# Redesigning a nanobody against a Bacteroidota acylphosphatase

Target, acylphosphatase from a Bacteroidota bacterium: MSNNIEKKHVKIIVSGKVQGVGFRYQTYQEAIKLGIFGYVKNQLDRTVLIEVEGDAYKVDIFIEWCKHGTSFSRVDNIKIVDLPIENLDKFVIR

Starting nanobody, numbered sequentially: EVQLLESGGGLVQPGGSLRLSCAASGRTSSLRPTGWFRQAPGKGREFVATIFRLTQSTYYGDSVKGRFTISRDNSKNTAYLQMNSLRAEDTAVYYCAAQGPLSSTFFPPDGYDYWGQGTQVTVSS

The predicted pose of the binder on its target:
Amino acid sequence: MSNNIEKKHVKIIVSGKVQGVGFRYQTYQEAIKLGIFGYVKNQLDRTVLIEVEGDAYKVDIFIEWCKHGTSFSRVDNIKIVDLPIENLDKFVIR
Amino acid sequence: EVQLLESGGGLVQPGGSLRLSCAASGRTSSLRPTGWFRQAPGKGREFVATIFRLTQSTYYGDSVKGRFTISRDNSKNTAYLQMNSLRAEDTAVYYCAAQGPLSSTFFPPDGYDYWGQGTQVTVSS
Repeated sequence: MSNNIEKKHVKIIVSGKVQGVGFRYQTYQEAIKLGIFGYVKNQLDRTVLIEVEGDAYKVDIFIEWCKHGTSFSRVDNIKIVDLPIENLDKFVIR
Repeated sequence: EVQLLESGGGLVQPGGSLRLSCAASGRTSSLRPTGWFRQAPGKGREFVATIFRLTQSTYYGDSVKGRFTISRDNSKNTAYLQMNSLRAEDTAVYYCAAQGPLSSTFFPPDGYDYWGQGTQVTVSS
């Protein structure tokens, strides 16, 4: 039985009015506050791609944040895909 | 504004079961995890369980793991706590709580912005 903190690693695809509205920077700020790692990038299809890894419940908090969105964005949908743990160690905007 | 209303408390014998409900009203679309805390007389508030809205991941305090089950009906904006195999030490006021959309703190109990008024659970023969 493992007694280590459970980790979670996910890819999140965010749809809506999410490009050109400061969403990537706010995503970066939220990830830093939570202490989770990965990246955020704009995609050509106008979605935002986010990858995050960290303590499972912090990642759950982050996922809930993404669906809520920010003051200048409108999040219409998120798609979440589980990924294997890779031990990421920084969060960057791409 | 969000309001949380607990129900389902009462008097029950040791070994018995109760199901608590937490109905949320108001601007509920912005709520993140919903959880239960309890406070016995003369003791601090103890984390019991939490469930996340989107992932439905659940987390339990050590004292209730295996006996209590948290669940959520998103269509009714209601969380439930099924309490089985109740013991005298489970006697407490049970509070429903929820994190708001801007909270980034961790439990317990920091980061839970909305609280119900509590419902009494008494386990006694």

All structures and binding outcomes here were computed predictions, with nothing measured at the bench.

1. Tyrosine in place of the nanobody's Ser104 weakened the modelled interaction. This CDR3 serine had only grazed the target's Glu30, Lys33 and Leu34, and the mutant could not be placed reliably. A bulky ring may not have fitted there. The starting design remained the template.

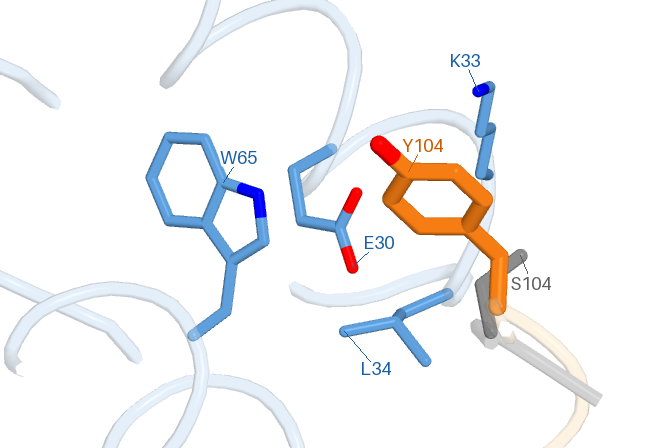
Tyrosine (orange) in place of Ser104 (gray), overlaid on the earlier pose near target residues Glu30, Lys33, Leu34 and Trp65 (blue). Each close-up shows one of several predicted models, with close polar atoms joined by dashes; a bond that most other predictions lack is treated as absent in the text.

2. Isoleucine in place of Thr55 and lysine in place of Ser57, both in CDR2, gave a weaker predicted interaction. Both original hydroxyl residues had hydrogen-bonded to the target's Asp60, and the serine also to its Lys8. No dependable pose emerged, and neither change could be blamed individually.

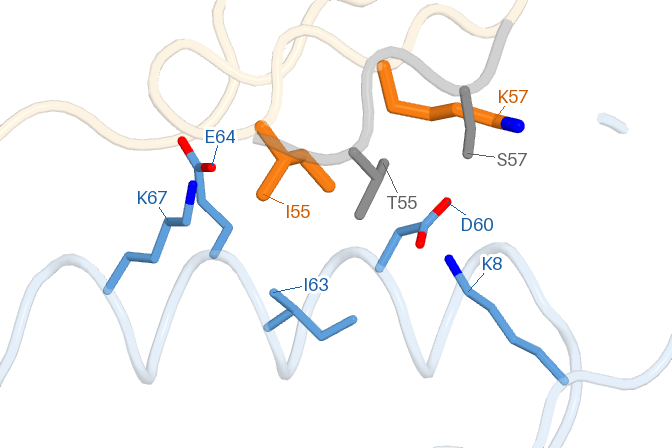
Isoleucine in place of Thr55 and lysine in place of Ser57, with target Lys8, Asp60 and Ile63.

3. With valine in place of Phe106 in CDR3, the modelled interaction was about the same. The ring had rested against the target's Leu34, Tyr57 and Lys58, whereas valine just brushed Ile61. New packing by the nanobody's Tyr59 and Pro108 may have compensated. The template kept phenylalanine.

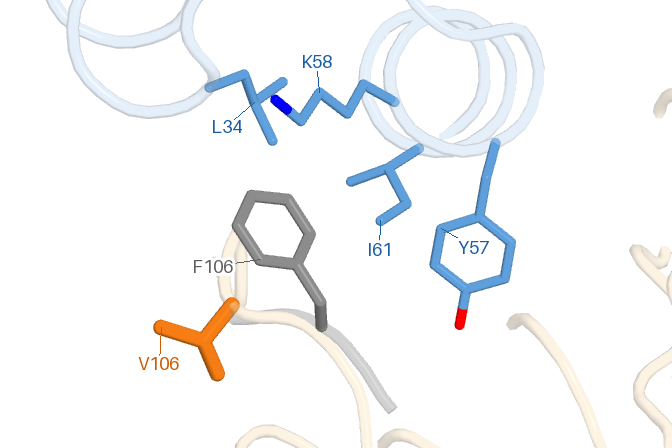
Valine in place of Phe106, with target Leu34, Tyr57, Lys58 and Ile61.

4. Valine in place of Tyr59 in CDR2 left the predicted interaction essentially unchanged. Tyrosine had hydrogen-bonded to the target's Asp60 and Tyr57 backbone. Valine lay against Asp60, Ile61 and Glu64 in a different pose, so this was no simple local swap. It was not kept.

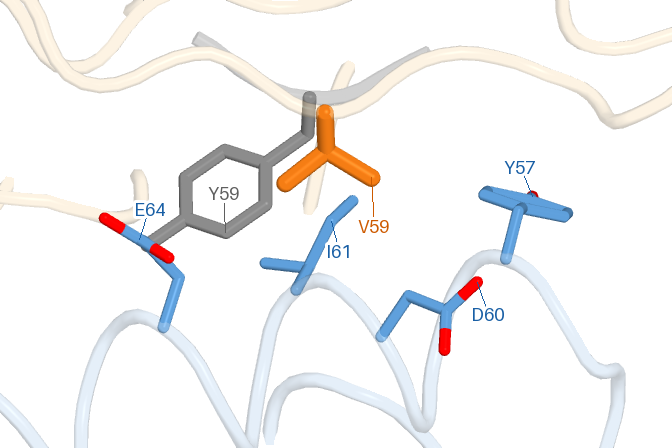
Valine in place of Tyr59, with the old binder overlaid on the new pose beside target Tyr57, Asp60, Ile61 and Glu64.

5. Glutamine in place of Pro101 in CDR3 strengthened the modelled interaction. Proline had touched the target's His68, while glutamine made no lasting contact. The pose shifted, however, bringing the nanobody's Leu102 against the target's Glu64 and Trp65 while some other packing was lost. The benefit was probably indirect, perhaps through loop shape. This mutant became the template.

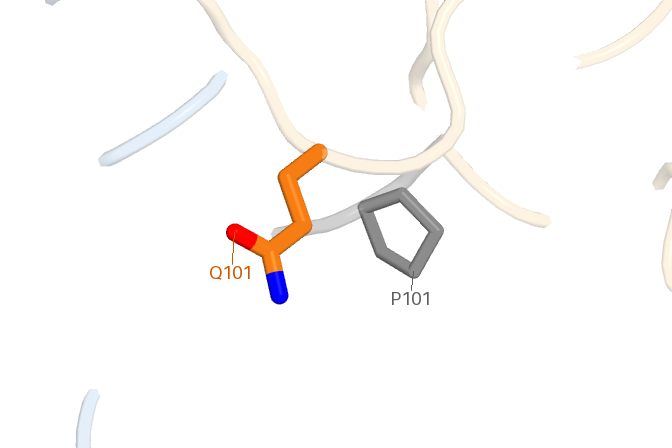
Glutamine in place of Pro101, with the old binder overlaid on the new pose and no target residue near enough to draw.

6. Alanine in place of Leu54 in CDR2, together with valine in place of Gln101, made the predicted interaction weaker. Alanine kept a backbone hydrogen bond to the target's Glu64 but lost leucine's packing against Ile63, Glu64 and Lys67. Valine reached His68, yet the pose shifted and the nanobody's Leu102 left Glu64 and Trp65. Both changes were dropped.

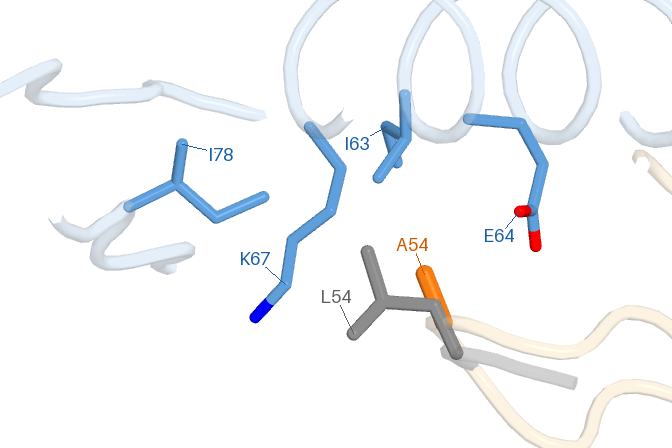
Alanine in place of Leu54, with target Ile63, Glu64 and Lys67.

7. The modelled interaction weakened with isoleucine in place of Leu31 in CDR1. Leucine had only skimmed the target's Glu64 and His68, and isoleucine held no consistent contact. Elsewhere, the nanobody's Phe107 came away from the target's Tyr57, hinting at an indirect effect.

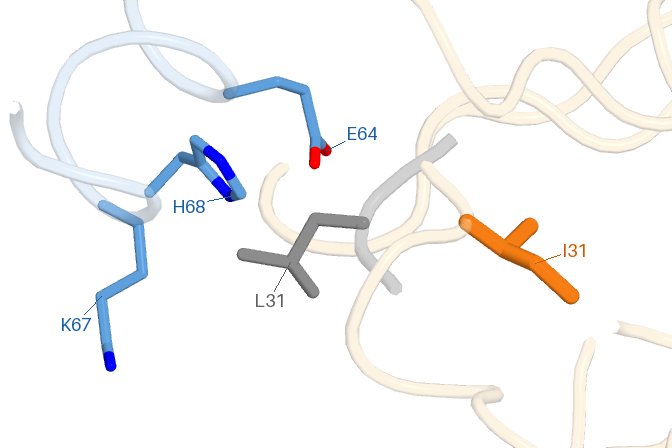
Isoleucine in place of Leu31, with target Glu64, Lys67 and His68.

8. Lysine in place of Ser57 and proline in place of Ser104 made the predicted interaction much stronger. Proline settled against the target's Leu34 and Tyr57, a hydrophobic patch that serine had hardly reached. Lysine gave up serine's hydrogen bonds and lay along the target's Asp60, close to the like-charged Lys8. The nanobody's Leu54 also gained contact with His68, and its Thr55 with Glu64 and Lys67. The two changes could not be separated here, and both entered the template.

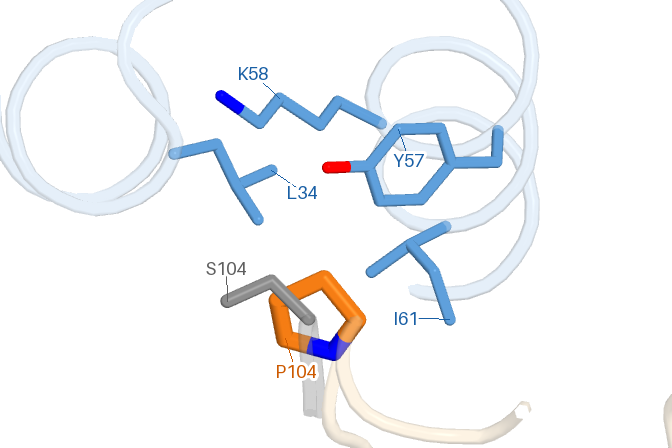
Proline in place of Ser104, with target Leu34, Tyr57, Lys58 and Ile61.

9. Alanine in place of Leu54, this time alone, weakened the modelled interaction. The backbone bond to the target's Glu64 survived, but where leucine had covered Glu64, Lys67 and His68, the methyl group reached only Lys67. Leucine's longer side chain seemed to matter on this helix.

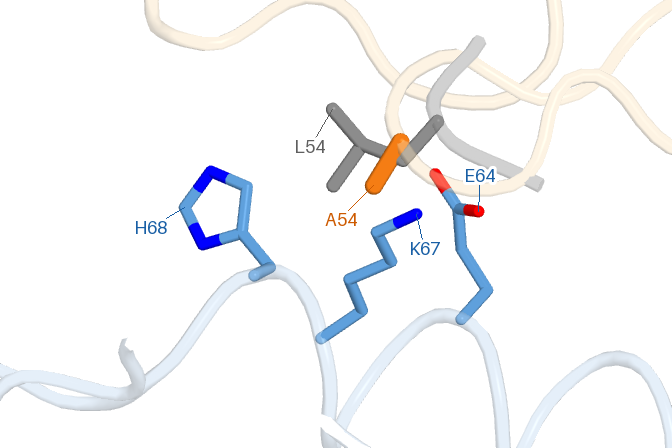
Alanine in place of Leu54, with target Glu64, Lys67 and His68.

10. Valine in place of Leu54 left the predicted interaction far weaker. It still met the target's Glu64 and Lys67 but missed His68, and the nanobody's Thr55 lost Lys67. Since valine fared worse than the smaller alanine, reach alone was no explanation. Branching next to the backbone may have been awkward.

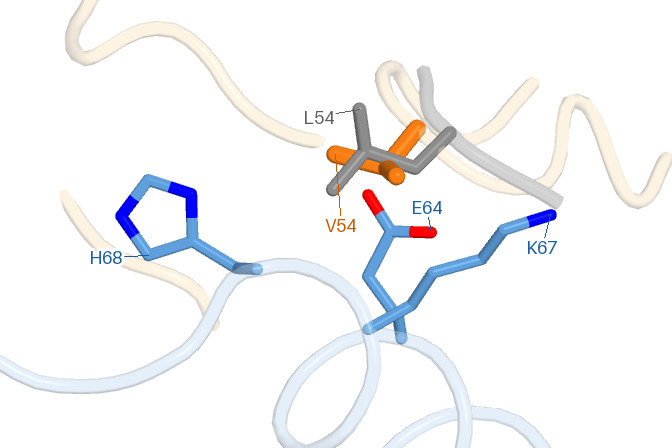
Valine in place of Leu54, with target Glu64, Lys67 and His68.

11. Leucine in place of Phe52 and tryptophan in place of Arg53, both in CDR2, produced a weaker modelled interaction. Leucine retained the target's Asp60 and Glu64 but lost Ile61. Tryptophan, like arginine, offered only a backbone bond to Glu64. The nanobody's Arg32 also let go of His68, although its Pro104 gained packing. Either change could have been responsible.

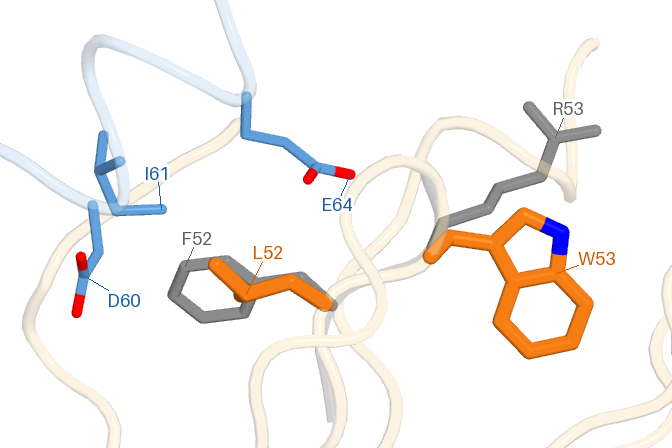
Leucine in place of Phe52 and tryptophan in place of Arg53, with target Asp60, Ile61 and Glu64.

12. With isoleucine in place of Thr55, the predicted interaction became much weaker. Isoleucine preserved the backbone bond to the target's Glu64 and the packing against Ile63 and Lys67, and added Asp60. It lacked threonine's side-chain hydrogen bond to Glu64, however, suggesting that a hydroxyl suited this acidic spot better than extra hydrocarbon.

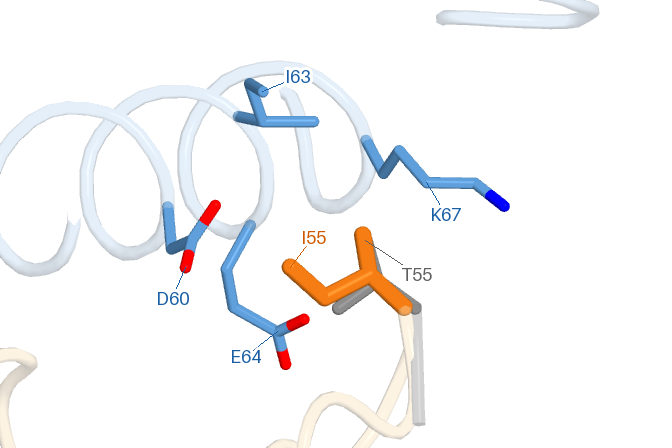
Isoleucine in place of Thr55, with target Asp60, Ile63, Glu64 and Lys67.

13. Valine in place of Leu102 and methionine in place of Phe107, both in CDR3, sharply weakened the modelled interaction. Leucine had spanned the target's Ile61, Glu64 and Trp65, but valine touched only Ile61. Methionine kept the target's Met1 while losing its Tyr57, as did the nanobody's Pro104. Thinner hydrophobic packing was a plausible cause, though neither change was tested alone.

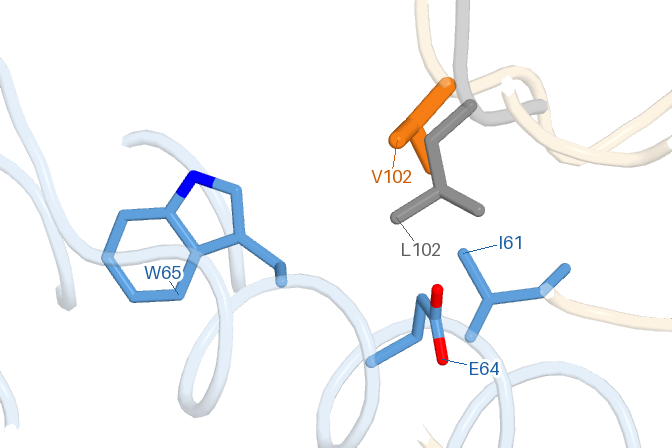
Valine in place of Leu102, with target Ile61, Glu64 and Trp65.

14. Pairing leucine in place of Phe52 with alanine in place of Leu54 weakened the predicted interaction. Leucine lost the ring's contacts with the target's Asp60 and Ile61, and alanine again lost packing against Glu64 and His68. Because alanine had been unfavorable alone, the cost of removing the ring stayed uncertain.

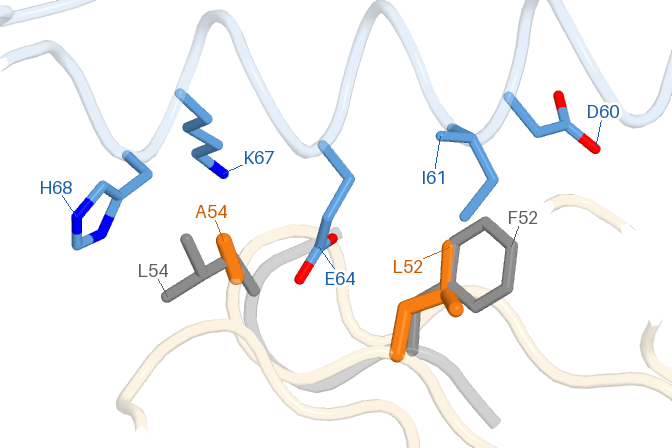
Leucine in place of Phe52 and alanine in place of Leu54, with target Asp60, Ile61, Glu64, Lys67 and His68.

15. Valine in place of Gln101 made the modelled interaction far weaker. Glutamine had no persistent target contact to lose, yet the mutant had no trustworthy pose. Contacts could not explain this, though valine, like proline, may have restricted the shape of CDR3.

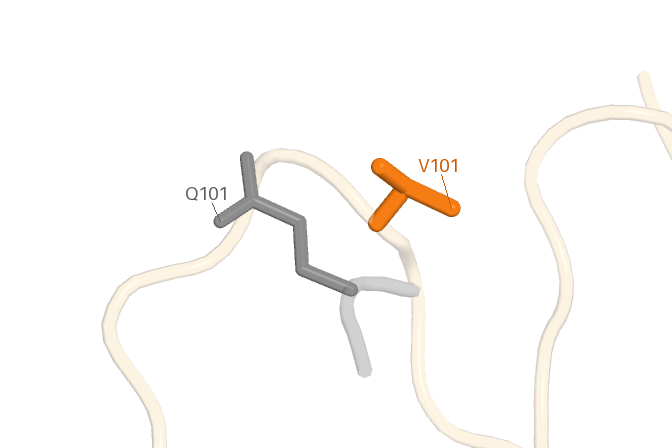
Valine in place of Gln101, overlaid on the earlier pose, with no target residue near enough to draw.

16. Serine in place of Lys57, restoring the original residue, greatly weakened the predicted interaction. Hydrogen bonds to the target's Lys8 and Asp60 returned, but the nanobody's Arg32 and Leu54 lost packing against His68, and its Thr55 lost the backbone bond to Glu64. Lysine therefore mattered in this template, perhaps by seating CDR2 better along the helix despite the nearby positive charge.

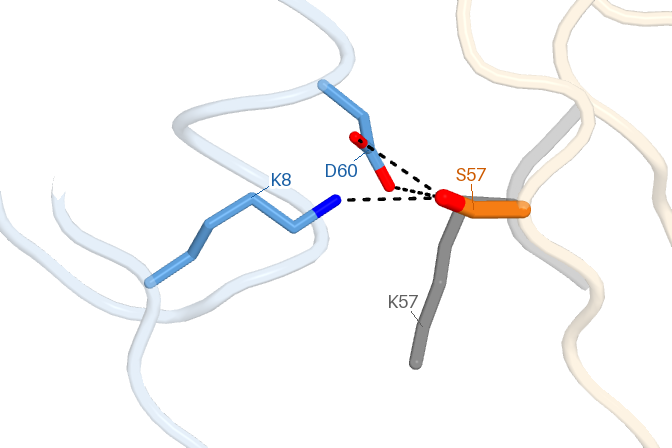
Serine in place of Lys57, with the old binder overlaid on the new pose beside target Lys8 and Asp60.

17. Isoleucine in place of Leu54 gave a weaker modelled interaction. It reached the same target residues, Glu64, Lys67 and His68, but the nanobody's Thr55 lost Ile63 and its Phe107 lost the target's Tyr57. As with valine, branching beside the backbone may have disturbed the fit.

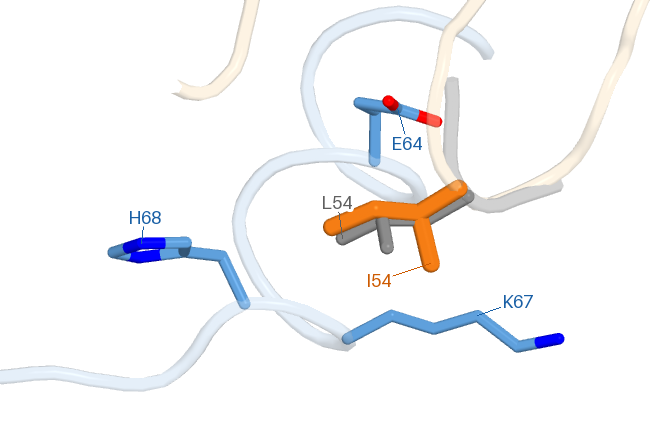
Isoleucine in place of Leu54, with target Glu64, Lys67 and His68.

The best design was mutant 8, carrying glutamine in place of Pro101, lysine in place of Ser57 and proline in place of Ser104. Its modelled interaction was much stronger than the starting design's, with moderate confidence in the interface.

Final nanobody: EVQLLESGGGLVQPGGSLRLSCAASGRTSSLRPTGWFRQAPGKGREFVATIFRLTQKTYYGDSVKGRFTISRDNSKNTAYLQMNSLRAEDTAVYYCAAQGQLSPTFFPPDGYDYWGQGTQVTVSS

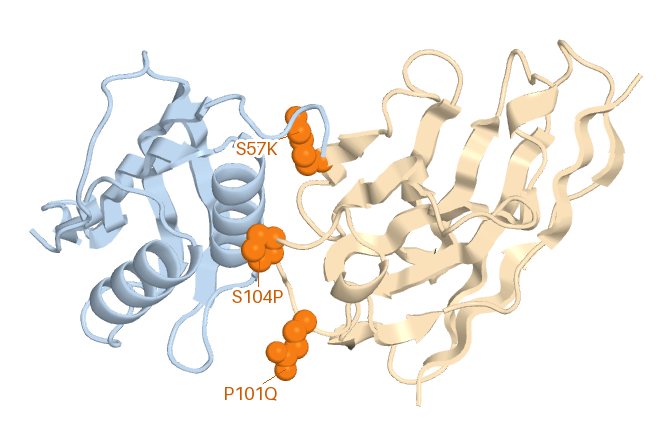
The final complex, with the target pale blue, the nanobody pale orange and the changed side chains as orange spheres.

The predictions favored a binder covering the target's helical face from Tyr57 to His68. In CDR2, they preferred leucine at 54 against Glu64, Lys67 and His68, threonine's hydroxyl at 55 for Glu64, and lysine at 57 beside Asp60. Backbone bonds from nanobody positions 53 to 55 also held Glu64, while Arg32 in CDR1 bonded to His68.

The target's Leu34, Tyr57, Ile61 and Trp65 appeared to suit hydrophobic partners, supplied by the nanobody's Phe52, Leu102, Pro104 and Phe107, although support for each came only from paired changes. Glutamine was favored at 101 without steady contact of its own, and positions 59 and 106 tolerated valine in the starting design.

The predictions argued against shortening or reshaping the nanobody's Leu54, and against isoleucine at 31 or 55, valine at 101, tyrosine at 104 and a return to serine at 57.